User: The target is GSK3-beta interaction protein from Xenopus tropicalis.

Target sequence: MEVDYNPMDLPVNTVYEDESEFRDLEGTDVKDMCLEAEAIVNDVLFAVGNMFVSKTLPCAVDVAYINVEIKEGTRYCLELTDAGLRVAGYAFDHLAEGLCSQYHETVYSLLDSLSPAYREAFGNALLQRLEALKRDGQS

Starting binder: PSVRKLIRAFRRLAEEAEIKGMRMFFEEVTRRLEQEGDYVSRDELREVLREAAEETEFPFAGVEDKTVSLTIEIAANQ

Predicted complex (target, then binder):
């Protein structure tokens, strides 16, 4: 049991309810761009060549950076803030000065604008899911 | 196709989705279908899907016709 007390490492009856103040970093109203960046990578990795949160640029509650290589081979550094995601540079871990780029509310929109292969992977996943549900209903 | 049957299909698709972006898209489709009448045409369904994809920024281009056809078949089999 020492590995997981259910919350965490904490409660109190349990402690996690106590909780809680110290676990606010994981609470619902806490936005942590560094944590969101990791979730974003996990969500779309199947559709890009390589993607990972930058280890050399800031990774904080208010901003994080994500390196991506699309299947077409082009590399970008993306900025994630509460305004959304945008292209911040054209190499891993590098920010292009003065770059004016469109914010996207989601990584899906951004990658769709950059990568036909990304779009294709998502469309194929959608169709595979629909075909599976169709077969499930046909008996 | 029947809007009720389409909603049932998209709710199931959303519940089973493993990819967050796909779940968001299916949920938005459901929300928009709830604002339609009892039935929609093929063209109306295409428009619902397209608008939902725009709202959720889901990469939908290139698969619209096949998606419409498959969802109509799924609804008809319910």

Advisor: All structures and binding effects here are computed, not measured.

User: What do E57D and T67A do in the first round?

Advisor: Binder E57, in a loop, hydrogen-bonds to target T106 and lies against S109 and the like-charged E105, while T67 in helix 4 contacts target L130. The pair ranks far higher and becomes the current lead. D57 keeps a bond to T106 and meets target Y108, and A67 only grazes the nearby leucines. Less repulsion from E105 may help, though neither replacement is tested alone.

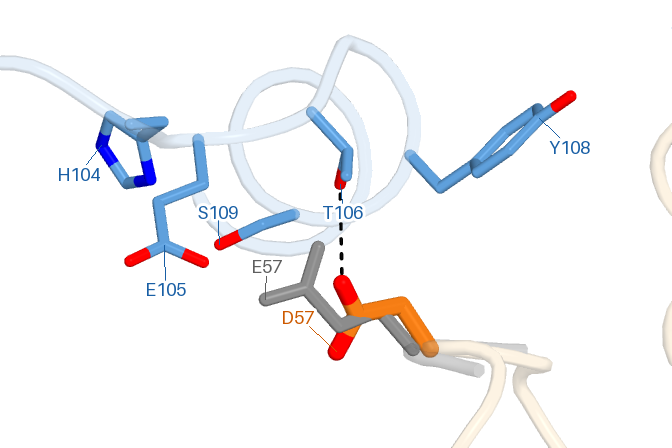
E57D near target E105, T106 and Y108, with the old side chain gray, the new one orange and target residues blue. These views use one predicted model apiece and draw its polar contacts as dashes; the text goes by what most predictions agree on, which may be fewer bonds.

User: What about A9W? This helix 1 alanine just brushes target L133.

Advisor: It is computed to be unfavorable, so A9 stays. Tryptophan rests against L133, but binder R12 loses that contact, and binder L70 and E73 lose packing against target K134. The large ring probably disturbs its neighbors.

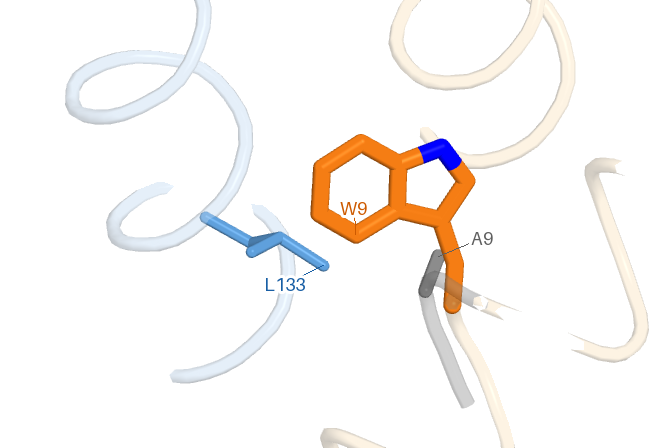
A9W beside target L133.

User: How do K20R and M22L fare in helix 2?

Advisor: K20 lightly touches target D43 and Y108, and M22 covers target A125, L126 and R129. The combination ranks lower and is dropped. R20 forms a salt bridge with D43, while L22 gives up R129. Binder I19 also loses target F122, and binder P59 loses target R119, so scattered losses may outweigh the bridge.

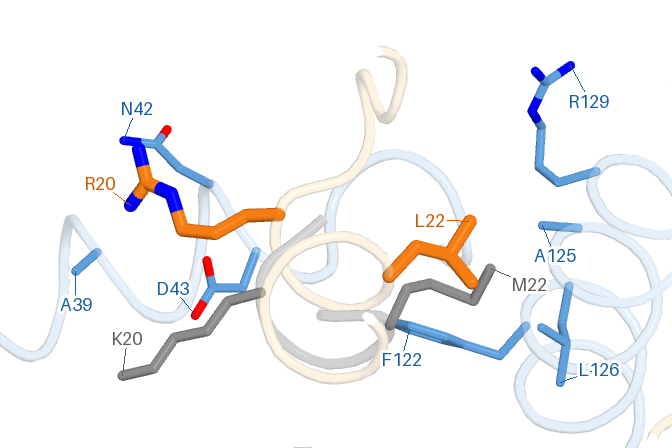
K20R and M22L with target D43, A125, L126 and R129.

User: Suppose M22L comes with K66R instead, where the helix 4 lysine leans on target L127?

Advisor: The calculation slightly favors this pair, and both join the current lead. L22 again keeps A125 and L126. R66 retains L127 and adds a salt bridge to target E131, while binder K20 gains one to target D43. These charge pairs may explain the small gain.

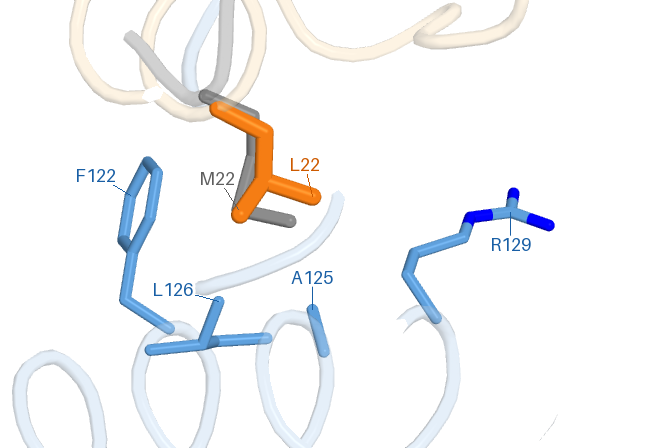
M22L among target F122, A125, L126 and R129.

User: What happens with P59D and R66W?

Advisor: The loop residue P59 sits against target R119 and F122, and R66 engages target L127 and E131. This variant is predicted to destabilize the complex greatly and is discarded. It cannot be placed reliably on the target, so its contacts are unknown. Putting a charge beside F122, loosening the loop and removing the arginine are all plausible costs.

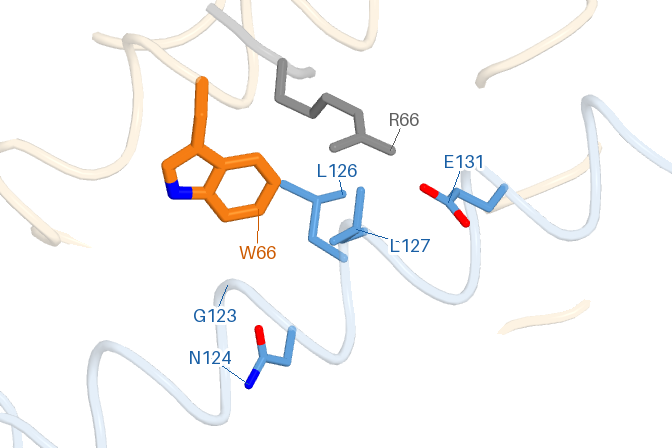
R66W with target L127 and E131.

User: And L13V, where the helix 1 leucine contacts target R129 and L133?

Advisor: Valine ranks lower, so L13 remains. V13 reaches both partners, but binder R12 loses L133 and binder L22 trades target A125 for R129. The shorter, beta-branched side chain may shift the packing, and it generally suits a helix less well.

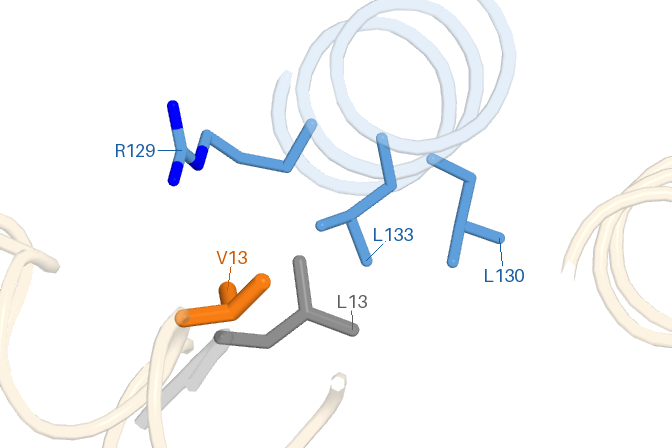
L13V facing target R129, L130 and L133.

User: This round combines K20R and E54R. K20 has a salt bridge to target D43, while E54 in helix 3 has no lasting target contact.

Advisor: Together they are computed to be slightly favorable, and both are carried forward. R20 keeps the bridge, and R54 finds no steady partner. The contacts do not explain the gain, and K20R earlier belonged to a lower-ranking pair.

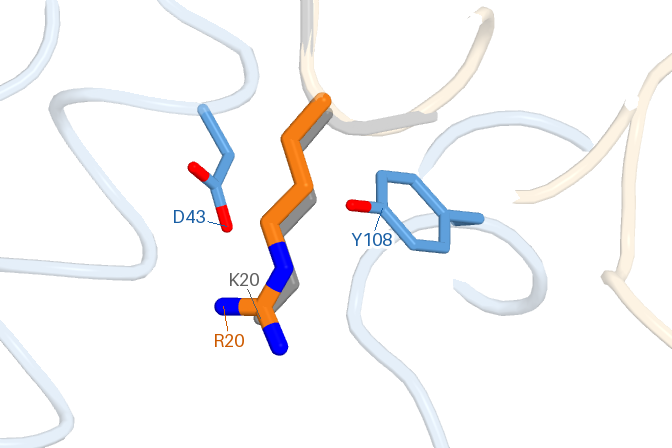
K20R near target D43 and Y108.

User: What of L22F with N77A? L22 contacts target A125 and L126, and N77 in helix 4 skims target K134, G137 and Q138.

Advisor: The calculation disfavors them, leaving the current lead unchanged. F22 additionally reaches target F46, F122 and R129, while A77 stays peripheral. However, binder I19 loses F122 and binder R66 loses its salt bridge. The ring may win its contacts at a neighbor's expense.

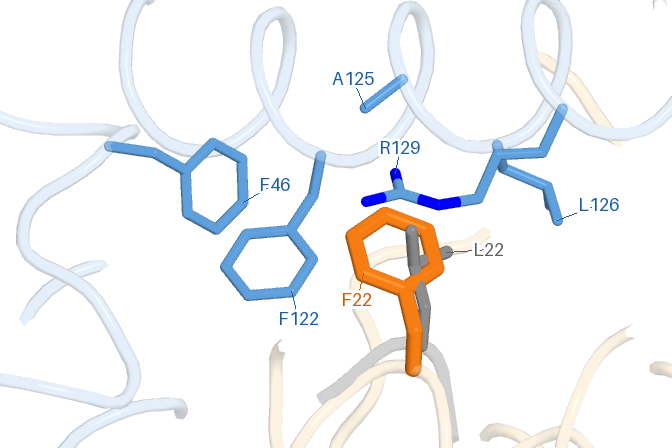
L22F among target F46, F122, A125, L126 and R129.

User: How about G21Y and I74Y?

Advisor: G21 in helix 2 grazes target Y108 and F122, and I74 in helix 4 nestles against target L130, L133 and K134. The variant ranks far lower and is set aside. Y21 presses on Y108 and F122, binder I19 loses F122, and Y74 keeps only L133. Either tyrosine could be too bulky for its site.

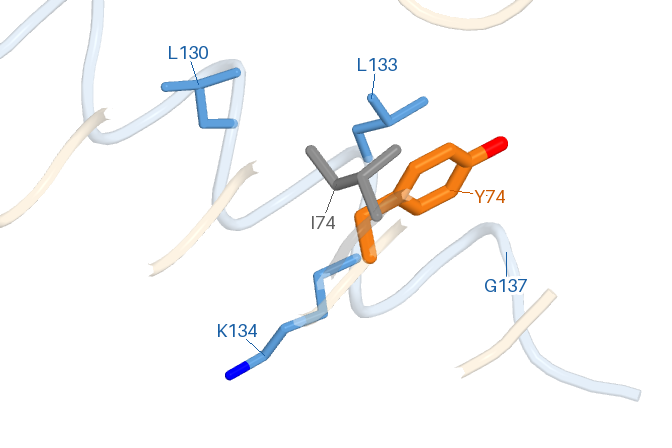
I74Y beside target L130, L133 and K134.

User: And S69N with I72E? Neither helix 4 position contacts the target consistently.

Advisor: The pair ranks about the same and is not adopted. Both new side chains also stay clear of the target, which probably explains the tolerance. Binder R66 loses its bridge to target E131 without evident cost.

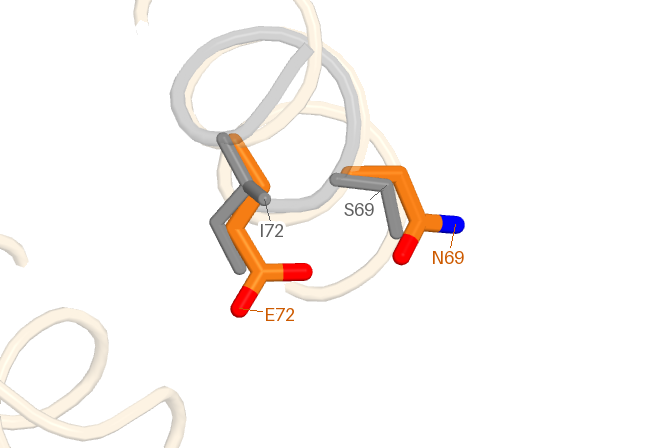
S69N and I72E, with no target residue close enough to draw.

User: What follows from L13Q and A67G? L13 lies against target R129 and L133, and A67 brushes target L126, L127 and L130.

Advisor: They are computed to be strongly unfavorable, and neither is kept. Q13 retains both partners and hydrogen-bonds to R129, G67 grazes only L130, and binder R20 loses target D43. Partly burying a polar amide may be costly, and glycine may weaken helix 4.

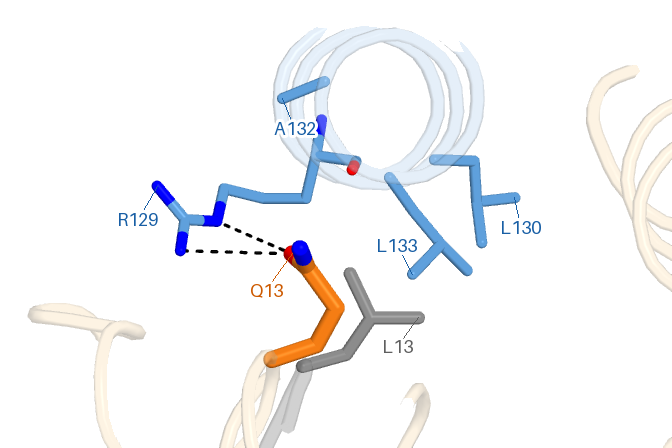
L13Q with target R129, L130 and L133.

User: How does A9I do alongside E34A? A9 is at the edge of target L133, and E34 in helix 2 has no regular target partner.

Advisor: This round ranks lower, so the current lead stands. I9 makes only glancing contact with target L133 and S139, and A34 stays off the interface. Binder R8 and R12 gain hydrogen bonds to S139, but binder E73 loses packing against target K134. Extra bulk at position 9 may again be responsible.

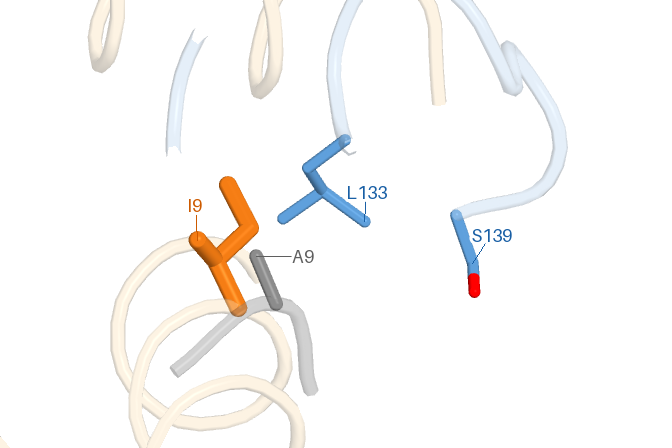
A9I near target L133 and S139.

User: What if that alanine changes through A9R, together with F60L, whose loop phenylalanine rests on target L126?

Advisor: The pair is predicted to destabilize the complex and is left out. R9 skims target L133, G137 and S139, L60 hardly reaches L126, and binder R20 loses its salt bridge to target D43. Thinner cover over L126 and a larger residue 9 could both contribute.

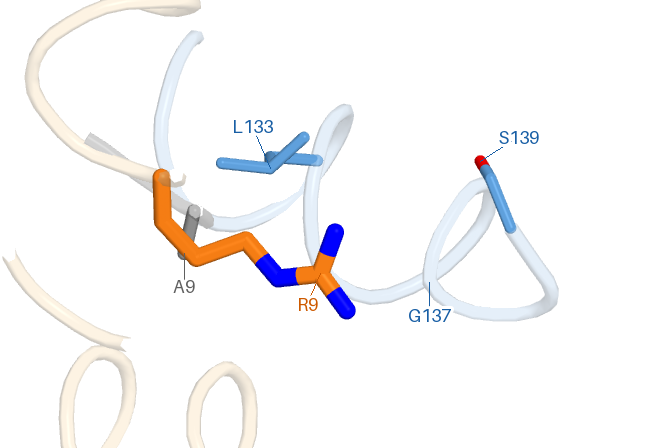
A9R near target L133, G137 and S139.

User: What about L22M and R66N? L22 meets target A125 and L126, and R66 meets target L127 and E131.

Advisor: They are disfavored by the calculation, so L22 and R66 stay. M22 regains target R129, while N66 keeps L127 but has no salt bridge. The lost charge may matter, although that bridge disappeared harmlessly with S69N and I72E, so the cause is uncertain.

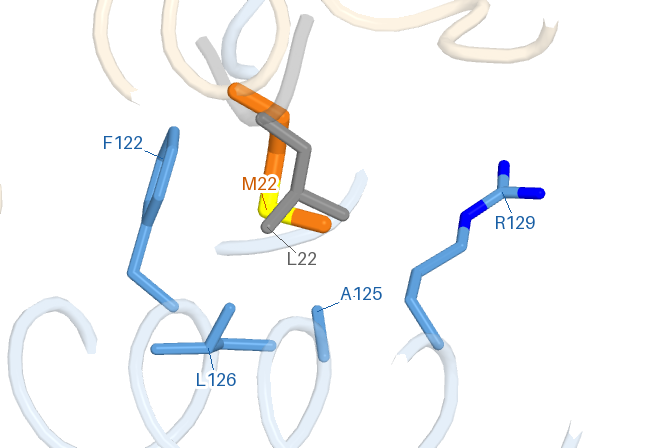
L22M among target F122, A125, L126 and R129.

User: And G62Q, at a loop glycine with no persistent target contact?

Advisor: It is predicted to stabilize the complex and enters the current lead. Q62 only brushes target R119 and E120. Those light polar contacts or a less flexible loop may help, but the contacts alone explain little.

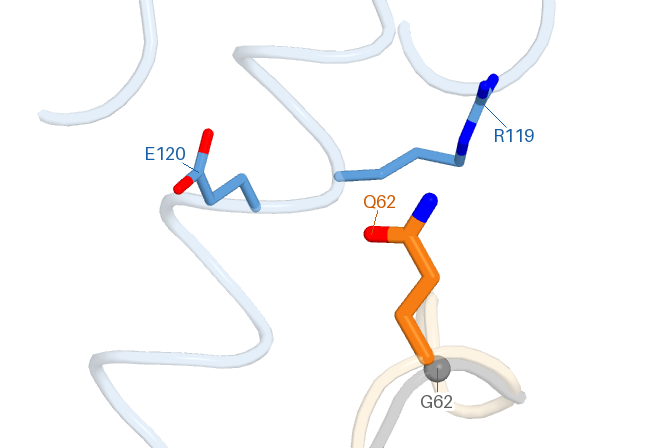
G62Q beside target R119 and E120.

User: What does G21M do, given that the glycine lightly touches target Y108 and F122?

Advisor: It ranks far lower, and G21 is retained. Methionine lies against both rings, and binder I19 loses F122, just as in the variant with G21Y. This single replacement suggests that a large side chain here crowds out I19.

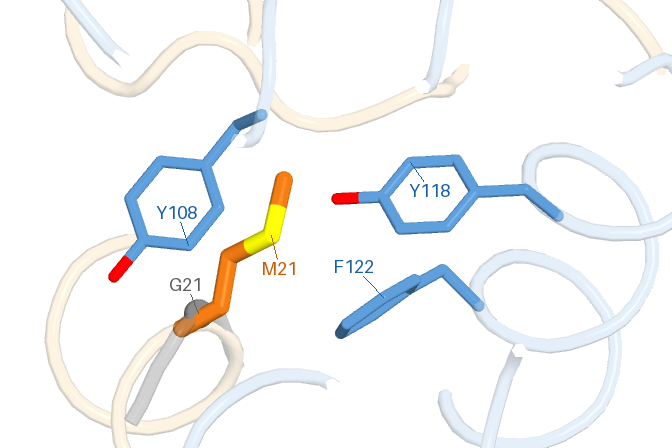
G21M among target Y108, Y118 and F122.

User: Which design ranks highest overall?

Advisor: The one carrying K20R, M22L, E54R, E57D, G62Q, K66R and T67A, which ranks far above the start and has a confidently predicted interface.

Its sequence: PSVRKLIRAFRRLAEEAEIRGLRMFFEEVTRRLEQEGDYVSRDELREVLREAARETDFPFAQVEDRAVSLTIEIAANQ

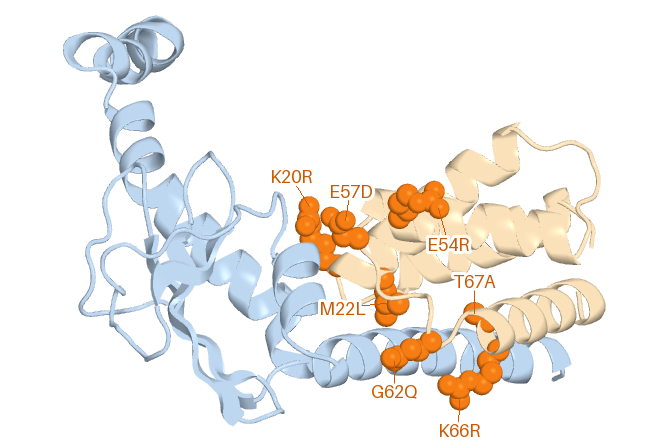
The final complex, with the target pale blue, the binder pale orange and side chains that differ from the start as orange spheres.

User: What does this target want from a binder?

Advisor: The predictions favor hydrophobic cover along the target helix bearing F122, L126, L130 and L133. Binder I19, F58 and P59 meet F122, while binder L22, F25, F26, F58 and F60 surround L126. Farther along, binder L70 and I74 cover L130, and L13 and I74 cover L133.

Around that core, they favor complementary polar groups: binder R12, R20 and E73 pair with target D136, D43 and K134, respectively, and the short D57 hydrogen-bonds to target T106. Glutamine is preferred to glycine at binder position 62. Support for binder R20, L22, D57, R66 and A67 comes only from paired replacements, and R66's bridge to target E131 is absent from the final model.

The calculations argue against bulk at binder positions 9 and 21 and valine at 13. Less directly, they disfavor polar residues at 13 or 59, aromatics at 22, 66 or 74, a smaller residue at 60 and glycine at 67. Added contacts tend to be disfavored when they displace existing packing, especially that of binder I19 against target F122.